Mutating a nanobody against a TACK group response regulator

The target, a response regulator from the TACK group (possibly a single domain of it): MTKENPTVIVVDDDSDTIEIFEEYLKLEKIPMLAKGFDGSQAVELYSKFRPDVVLLDIMMPDFDGFYAIEKIRAMDPDSKFVILTADITKETKARLEKLNSAAVLYKPYEIDEIVQVIKKLSSGEILILSEQQV

The starting nanobody, numbered sequentially along its chain, as is the target: QVQLQESGGGLVQAGGSLRLSCAASGSIDSSYLLGWYRQAPGKQRELVAVIIEDMIHYADSVKGRFTISRDNAKNTVYLQMDSLRPEDTAVYYCNAFDFNDIDRDYWGQGTQVTVSS

Predicted complex (target, then binder):
């Protein structure tokens, strides 16, 4: 009856950030199936792997995180996201707050917080998270 | 360059078993995620099972019935399929995906599995 750890893909244009996630998720035994560097790759990798959760940075050049969310939700309405962003503009916050099955963490964040959010989101314990406090 | 060739498909009665094999030519190191996908007529290709280093992940629809394994000495990955159902009918594809390079995504030609009721 014990559920396996959720599968994830990580998409961020910063390779150092991805490398930190690789190391930490491996220690937590969370299968990271792939990594991507823009929103177009996120769509491609989602189609291939259908992961339980997508770790997704919004602020990426060319194809950003909103592009990825839109395309992935058109493909799979039940897709689940952990969104990582430094963008605190009113427009972005309002857009993110409308997403279901998503958690939003504003930079700076703690890496262990992300693992807890991944597990809760994949299990259905959290369907929507508002802004991170502090 | 990696080339993949599947074998072991065929016609089987519901409740039966098949074992698929995928022989890899070329170098497959620890950076490759090895897996099986399937595509039924008119449907999108879907993940069945994948090996990530020493961790294994199965699609929910096959858990407890299918087993993925590999033999590094033979450069081969296997899919043991037990308790087969008609909905398992599909072309099964072997895949080798380079975790470090999204463009190195290699597929076999596929092997047909048909499960009759």
């Amino acid at each position: 009856m014990t559920k396996e750890n959720p599968t994830v893909i990580v998409v961020d244009d910063d390779s150092d950030t991805i490398e930190i996630f690789e190391e930490y998720l491996k220690l937590e035994k969370i299968p990271m199936l792939a990594k991507g560097f823009d929103g177009s790759q996120a769509v491609e990798l989602y189609s291939k792997f259908r992961p339980d959760v997508v770790l997704l940075d919004i602020m990426m050049p060319d194809f950003d995180g909103f592009y990825a969310i839109e395309k992935i939700r058109a493909m799979d309405p039940d897709s689940k996201f952990v969104i990582l962003t430094a963008d605190i503009t009113k427009e972005t916050k309002a857009r993110l707050e409308k997403l279901n099955s998503a958690a939003v963490l504003y930079k700076p964040y703690e890496i262990d917080e992300i693992v807890q959010v991944i597990k809760k989101l994949s299990s259905g314990e959290i369907l929507i998270l508002s802004e991170q406090q502090v | 360059q990696v080339q993949l060739q599947e074998s072991g498909g065929g016609l089987v009665q519901a409740g039966g078993s098949l074992r698929l094999s995928c022989a890899a030519s070329g170098s497959i190191d620890s950076s490759y995620l090895l897996g099986w996908y399937r595509q039924a007529p008119g449907k999108q290709r879907e993940l069945v099972a994948v090996i990530i280093e020493d961790m294994i992940h199965y699609a929910d629809s096959v858990k407890g019935r299918f087993t993925i394994s590999r033999d590094n000495a033979k450069n081969t990955v296997y899919l043991q399929m037990d308790s087969l159902r008609p909905e398992d009918t599909a072309v099964y594809y072997c895949n080798a995906f380079d975790f470090n390079d999204i463009d190195r995504d290699y597929w076999g030609q596929g092997t047909q599995v048909t499960v009759s009721s």

Nothing here has been measured: every structure and every effect on binding is a computed prediction.

1. Would Ile52→Ala + Phe99→Leu count as an affinity-maturing change? No, it erodes predicted affinity. In the starting design, our first incumbent, Phe99 of the binder's CDR3 lies against the target's Glu22, Met32, Leu33, Ala34 and Lys35, while Ile52 in CDR2 has no consistent partner. The variant cannot be placed on the target with confidence, so we have no new contacts to inspect. Leucine may cover that patch less well than a flat ring, or shrinking Ile52 may unsettle CDR2. The pair does not tell us which.

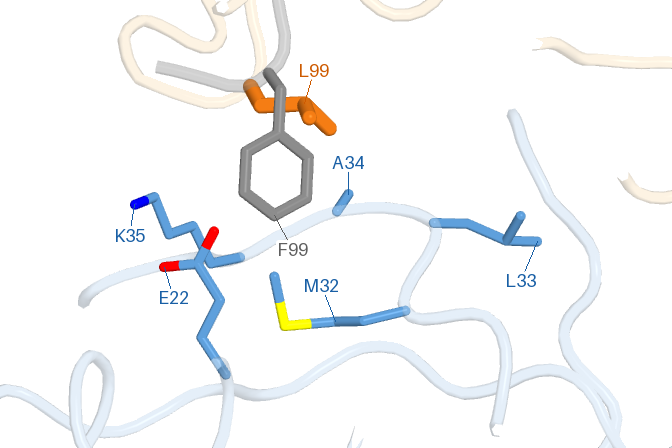
Binder Phe99→Leu beside target Glu22, Met32, Leu33, Ala34 and Lys35, with the old side chain gray, the new one orange and target residues blue. The close-ups each come from a single predicted structure, whose polar contacts are dashed; the discussion ignores those that don't recur across predictions.

2. Suppose Ile52→Gly + Phe99→Leu were present. Would the nanobody become a poorer binder? Yes, a much poorer one by prediction, again without a dependable binding mode. This variant differs from the last only in having glycine rather than alanine at binder position 52, yet it falls further. Since Ile52 has no steady hold on the target, we may infer that it supports the binder's own structure, a job that flexible glycine does badly.

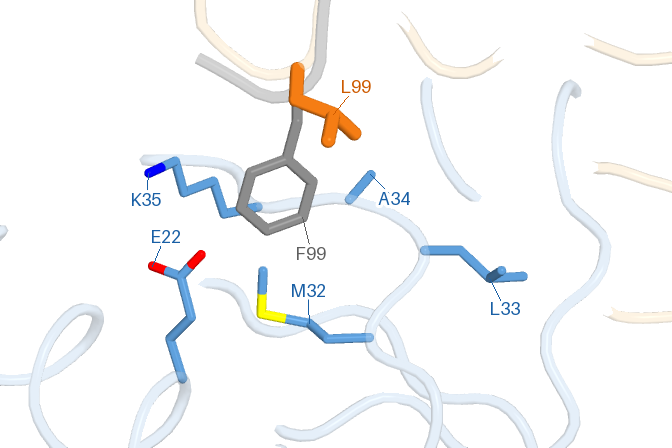
Binder Phe99→Leu with target Glu22, Met32, Leu33, Ala34 and Lys35.

3. Does Glu53→Tyr + Met55→Trp compromise binding relative to the incumbent? Yes, the prediction is that it does so severely. In the binder's CDR2, Glu53 forms a salt bridge with target Lys26, and Met55 rests on target Lys29 and Pro31. Tyrosine cannot supply the negative charge, and tryptophan is much bulkier than methionine. No credible complex emerges. Two large neighboring rings may be hard to fit into this loop, but neither mutation is tested alone.

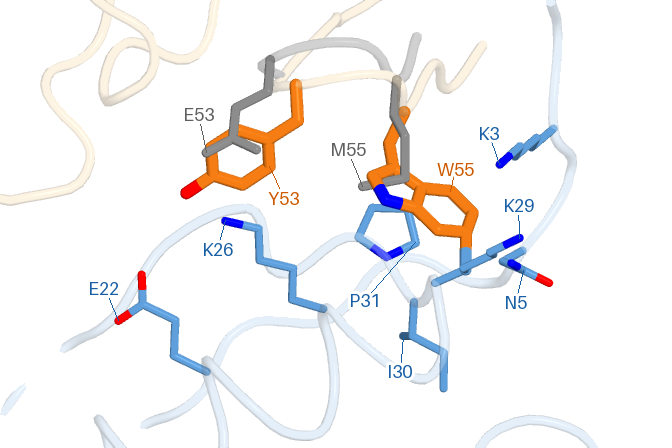
Binder Glu53→Tyr + Met55→Trp near target Glu22, Lys26, Lys29 and Pro31.

4. Would Tyr32→Trp + Met55→Thr strengthen the binder's grip on the target? Yes, the modelled grip is far stronger, and this variant becomes the incumbent. Binder position 32, in CDR1, makes no sustained contact with either ring, and the shorter Thr55 keeps target Pro31 while letting go of Lys29. The gains lie elsewhere: binder Tyr37, in the framework, now hydrogen-bonds to the backbone of target Lys48, and binder Leu47 and Val50 settle against target Phe49. Meanwhile binder Glu53 loses its salt bridge, and binder Phe97 loses target Ala34 and Leu45. The nanobody appears to have reseated itself around target Lys48 and Phe49, though we cannot say which mutation is responsible.

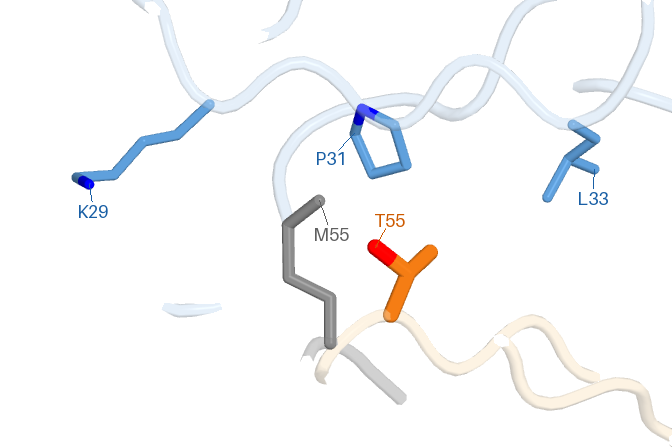
Binder Met55→Thr with target Lys29, Pro31 and Leu33.

5. Is Ile56→Thr an affinity-maturing mutation? No, predicted affinity drops sharply. Ile56 sits in the binder's CDR2 without any regular contact with the target, and the threonine variant has no reliable placement. Both side chains branch at the beta carbon, but threonine is smaller and polar. The contacts do not explain why that should cost so much in this design.

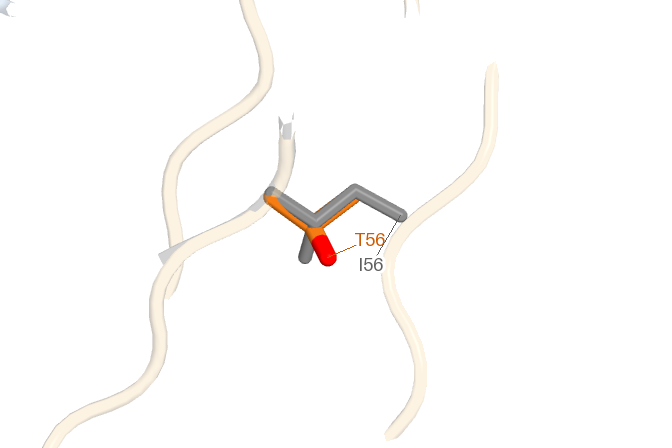
Binder Ile56→Thr overlaid on the incumbent's pose, with no target residue near enough to draw.

6. With Thr55→Phe + Ile56→Thr in place, would we have a poorer binder? Yes, a far poorer one is predicted. Binder Thr55 touches target Pro31, and a phenyl ring could in principle lie well against a proline, but the variant yields no trustworthy complex in which to check. Since Ile56→Thr alone already causes a large loss in this incumbent, we learn little about the phenylalanine.

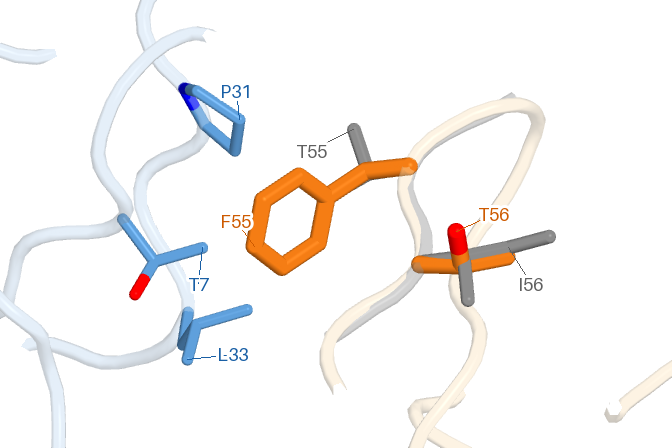
Binder Thr55→Phe + Ile56→Thr overlaid on the incumbent's pose, near target Thr7, Pro31 and Leu33.

7. Does Leu33→Met + Phe99→Leu compromise binding? Yes, computed binding suffers badly. The binder's Leu33, in CDR1, nestles against the target's own Leu33 and its Phe49, while binder Phe99 covers target Glu22 and the stretch from Met32 to Lys35. Both replacements are hydrophobic, yet the variant finds no convincing position. Shape probably matters as well as greasiness, although with two patches altered we cannot divide the blame.

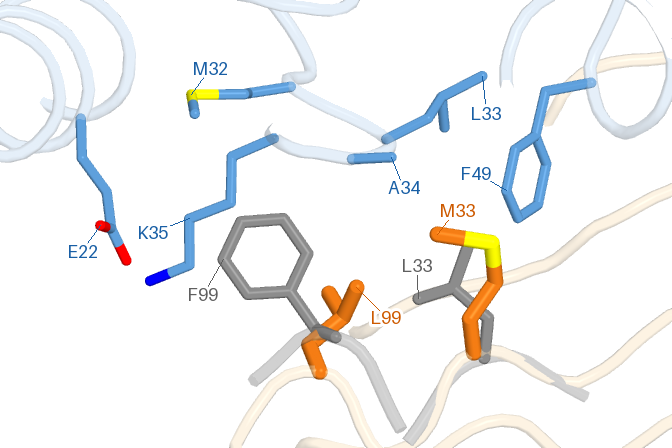
Binder Leu33→Met + Phe99→Leu overlaid on the incumbent's pose, with target Glu22, Met32, Leu33, Ala34, Lys35 and Phe49.

8. Would Ile102→Leu tighten the grip? No, it greatly weakens the predicted grip. Ile102, in the binder's CDR3, leans on Gln41 and Leu45 in a target helix, and with leucine the binding mode becomes uncertain. These side chains are isomers, so size is hardly the issue. Isoleucine's branch close to the backbone may help shape the loop or fit the helix surface. Because the mutation comes alone, we can assign the loss to it.

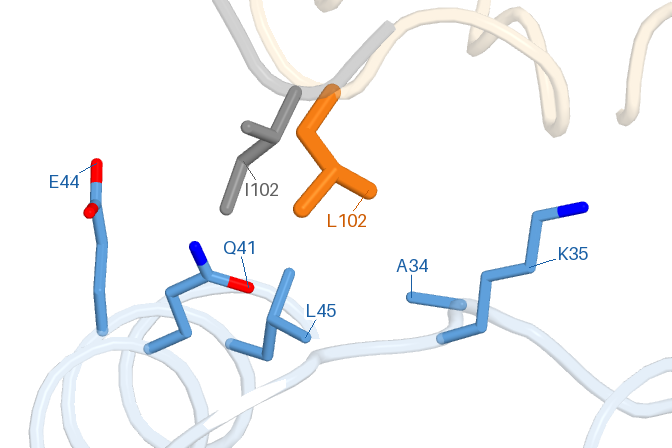
Binder Ile102→Leu near target Gln41, Glu44 and Leu45.

9. Could Asn95→Tyr + Ile102→Thr be called affinity-maturing? No, it erodes predicted affinity heavily, leaving no well-defined complex. In the binder's CDR3, Asn95 hydrogen-bonds to target Lys48, and tyrosine puts a large ring where that small amide was. Threonine keeps the branching of Ile102 but offers less hydrocarbon to target Gln41 and Leu45. Either change could plausibly account for the result.

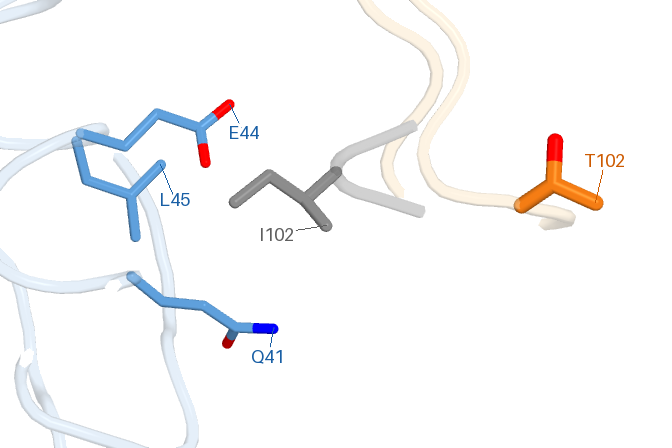
Binder Ile102→Thr overlaid on the incumbent's pose, beside target Gln41, Glu44 and Leu45.

10. Suppose the binder carried Thr55→Ile + Phe99→Arg. Would it bind more poorly? Yes, the prediction is a poorer binder. Binder Ile55 touches target Pro31 just as threonine does. Arg99 forms a salt bridge with target Glu22, hydrogen-bonds to the backbone of Met32, lies against Leu33 and Ala34, and makes a backbone-to-backbone hydrogen bond with Lys35. Binder Asn100 also comes to rest on that lysine. These polar bonds look attractive, but polar groups must shed water to form them, and they may not repay the loss of the ring's packing. A contribution from Ile55 cannot be excluded.

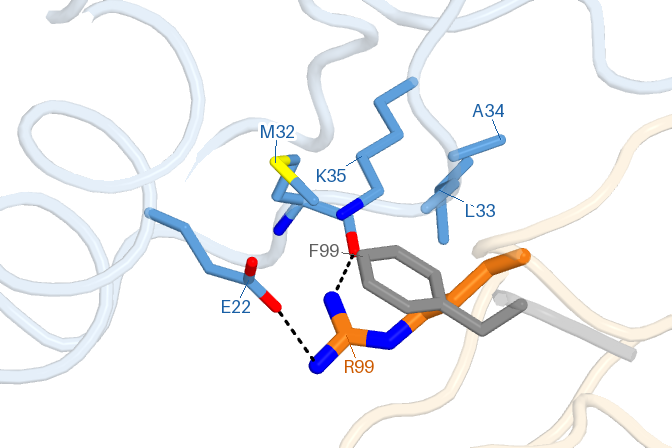
Binder Phe99→Arg with target Glu22, Met32, Leu33, Ala34 and Lys35.

11. Does His57→Tyr + Ile102→Asn compromise binding relative to the incumbent? Yes, and the predicted loss is large. His57, in the binder's CDR2, hydrogen-bonds to target Thr7 and to the backbone of Phe49 and Arg50, while fitting against Thr7 and Leu33. Tyrosine is longer and lacks the ring nitrogens that suit such a network. Asparagine, for its part, puts a polar amide where binder Ile102 meets target Leu45. The variant cannot be positioned reliably, and both mutations are suspects.

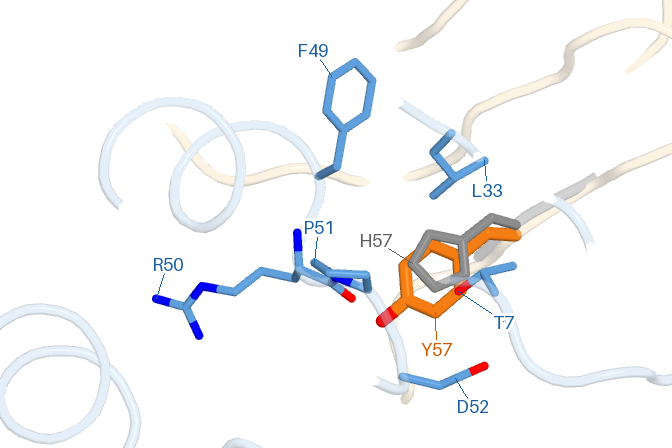
Binder His57→Tyr overlaid on the incumbent's pose, near target Thr7, Leu33, Phe49, Arg50 and Pro51.

12. Would Leu33→Phe + Ile102→Leu give the binder a firmer hold? No, the computed hold is far weaker, with no settled binding mode. Phenylalanine at binder position 33 might crowd target Leu33 and Phe49, where leucine fits. However, Ile102→Leu is already very costly by itself, so we can conclude only that the added ring does not rescue it.

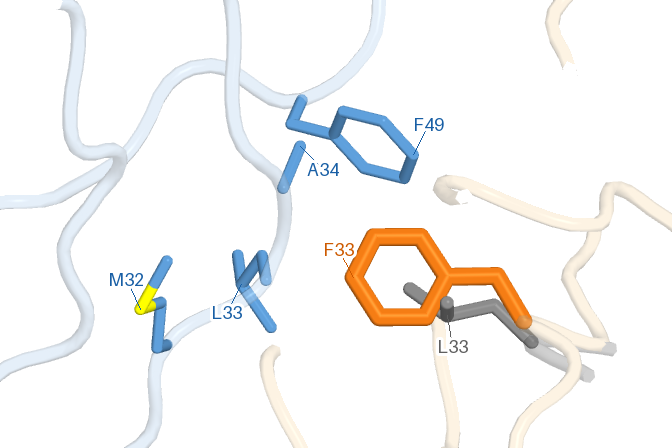
Binder Leu33→Phe overlaid on the incumbent's pose, with target Met32, Leu33, Ala34 and Phe49.

13. Would Phe99→Tyr + Asn100→Gly mature the binder's affinity? No, predicted affinity declines. Binder Tyr99 retains all of the phenylalanine's packing partners and adds a hydrogen bond to target Glu22. Next door, binder Asn100 loses its hydrogen bond to target Lys35, which glycine only grazes. Glycine may also loosen CDR3, and the new hydroxyl may gain little by trading water for glutamate. The pair loses, but tyrosine alone remains untested.

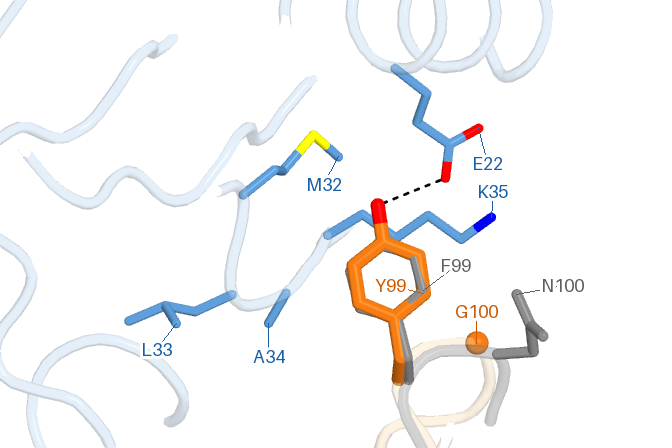
Binder Phe99→Tyr + Asn100→Gly near target Glu22, Met32, Leu33, Ala34 and Lys35.

14. If Leu33→Lys + Asp105→Asn were present, would the binder be poorer? Yes, it is expected to be much poorer, and its place on the target becomes unclear. Lysine brings a charge to where binder Leu33 meets the hydrophobic Leu33 and Phe49 of the target. Asparagine removes the charge with which Asp105, in the binder's CDR3, pairs with target Lys48. Both changes make the binder more positive near that lysine, a likely reason for the loss.

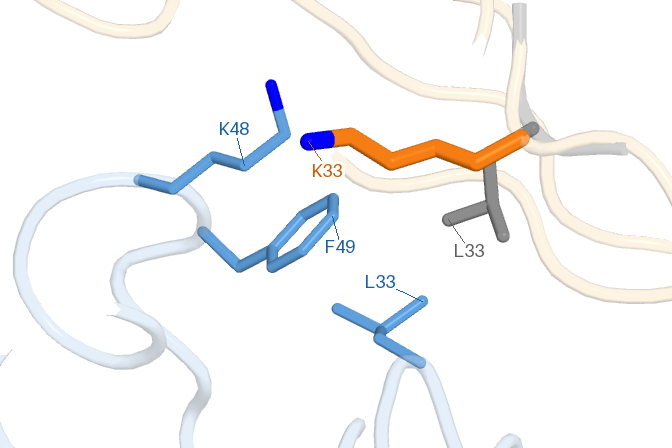
Binder Leu33→Lys overlaid on the incumbent's pose, beside target Leu33, Lys48 and Phe49.

15. Does Leu33→Val + Thr55→Phe compromise binding? No, it is a predicted improvement and becomes the incumbent. The smaller binder Val33 keeps target Phe49 and gives up target Leu33. Binder Phe55 spreads over target Lys29 as well as Pro31, offering a flat face to the proline ring and the lysine's hydrocarbon stem. Elsewhere, binder Phe97 regains target Ala34 and Leu45, while binder Leu47 slips off Phe49. Less bulk at position 33 may let the neighboring residues seat better, but here the credit belongs to the pair.

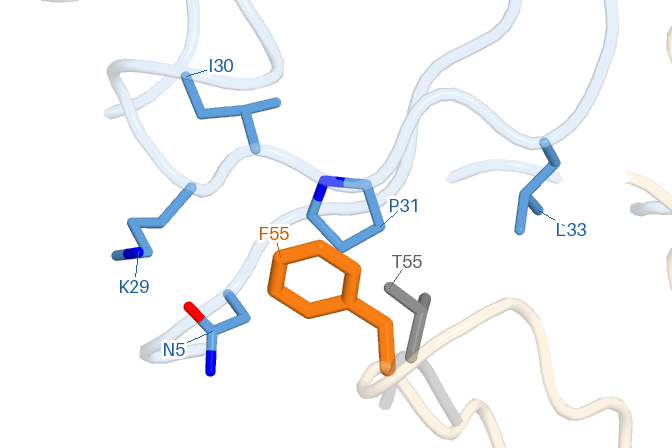
Binder Thr55→Phe with target Asn5, Lys29, Ile30, Pro31 and Leu33.

16. Would Ile56→Thr strengthen the grip of this new incumbent? Yes, it strengthens modelled binding and is carried forward. Where isoleucine has no steady partner, binder Thr56 just brushes target Lys3 and Thr7. Binder Leu47 returns to target Phe49, and binder Ile102 loses a contact with target Glu44. These small shifts hardly explain the gain. Recall that the same mutation is very harmful in trial 5, so its effect depends on its surroundings. Notice also that this variant differs from the heavy loser of trial 6 only by valine in place of leucine at binder position 33. With Phe55 and Thr56 present, that one substitution makes the difference.

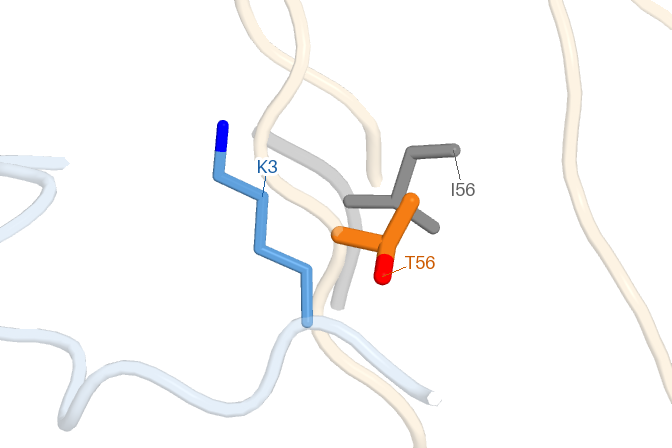
Binder Ile56→Thr beside target Lys3.

17. Is Asn95→Asp + Phe97→Trp an affinity-maturing change? No, it lowers predicted affinity. In the binder's CDR3, Asp95 turns the hydrogen bond with target Lys48 into a salt bridge, and Trp97 meets the same target residues as phenylalanine does: Ala34, Leu45, Lys48 and Phe49. The contacts alone give no reason for a loss. Perhaps a second acid adds little to a lysine already paired with binder Asp105, or perhaps the larger ring fits less comfortably.

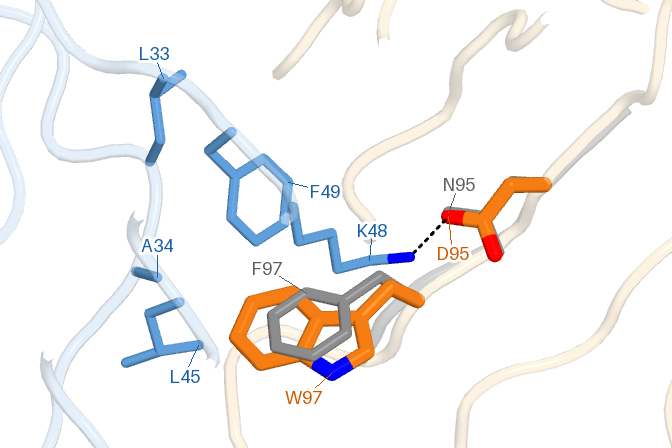
Binder Asn95→Asp + Phe97→Trp with target Leu33, Ala34, Leu45, Lys48 and Phe49.

18. Suppose His57→Tyr + Phe97→Leu were present. Would the nanobody become a poorer binder? Yes, far poorer according to the prediction. Binder Tyr57 still touches target Thr7, but it loses the histidine's hydrogen bonds to Thr7 and the backbone of Phe49 and Arg50, along with its packing on Leu33 and Pro51. Binder Leu97 keeps target Lys48 and Phe49 but no longer reaches Ala34 or Leu45. Both sites are thinned out, and each probably contributes.

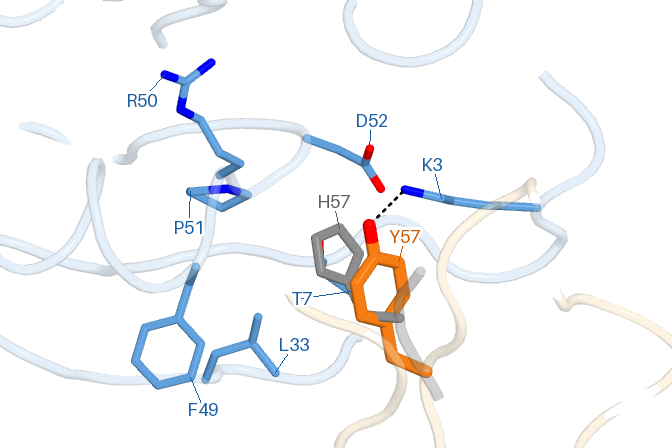
Binder His57→Tyr near target Thr7, Leu33, Phe49, Arg50 and Pro51.

The best design overall is the incumbent from trial 16, which carries Tyr32→Trp + Leu33→Val + Met55→Phe + Ile56→Thr relative to the start. It is predicted to bind far better than the starting nanobody, and its interface is modelled with confidence.

Its sequence: QVQLQESGGGLVQAGGSLRLSCAASGSIDSSWVLGWYRQAPGKQRELVAVIIEDFTHYADSVKGRFTISRDNAKNTVYLQMDSLRPEDTAVYYCNAFDFNDIDRDYWGQGTQVTVSS

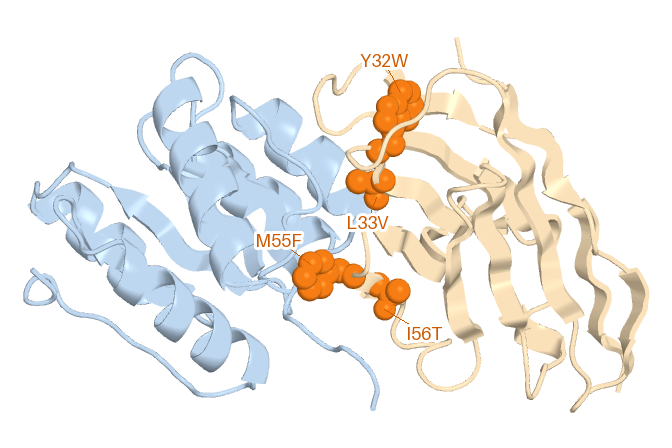
The final complex, with the target pale blue, the binder pale orange and the side chains that differ from the start as orange spheres.

So what does this target want from a binder? The predictions favor an interface built around its Lys48 and Phe49. The lysine takes a hydrogen bond from binder Asn95, a salt bridge from Asp105 and a bond to its backbone from Tyr37. The phenylalanine is surrounded by hydrophobic binder residues: Val33, Leu47, Val50 and Phe97, the last also reaching target Ala34 and Leu45. Beside them, the favored design keeps a compact, hydrogen-bonding histidine at binder position 57 for target Thr7 and the backbone of Phe49 and Arg50.

Further out, the predictions favor phenylalanine at binder position 99 over target Glu22 and Met32 to Lys35, asparagine at 100 for Lys35, and isoleucine at 102 against Gln41 and Leu45. Phenylalanine at 55 covers target Lys3, Asn5, Lys29 and Pro31, and is favored together with the small Val33. Binder Trp32 and Ile52 are worth retaining despite showing no steady contact, while Thr56 helps only in the design that already has Val33 and Phe55.

The clearest things to avoid are leucine at binder position 102, glycine at 52, and Thr56 while position 33 is still leucine. With less certainty, because the mutations come in pairs, the predictions also disfavor long, bulky or charged residues at 33, tyrosine at 57, and replacing Phe97, Phe99 or the polar partners of target Lys48, even when the replacement offers a new hydrogen bond or salt bridge.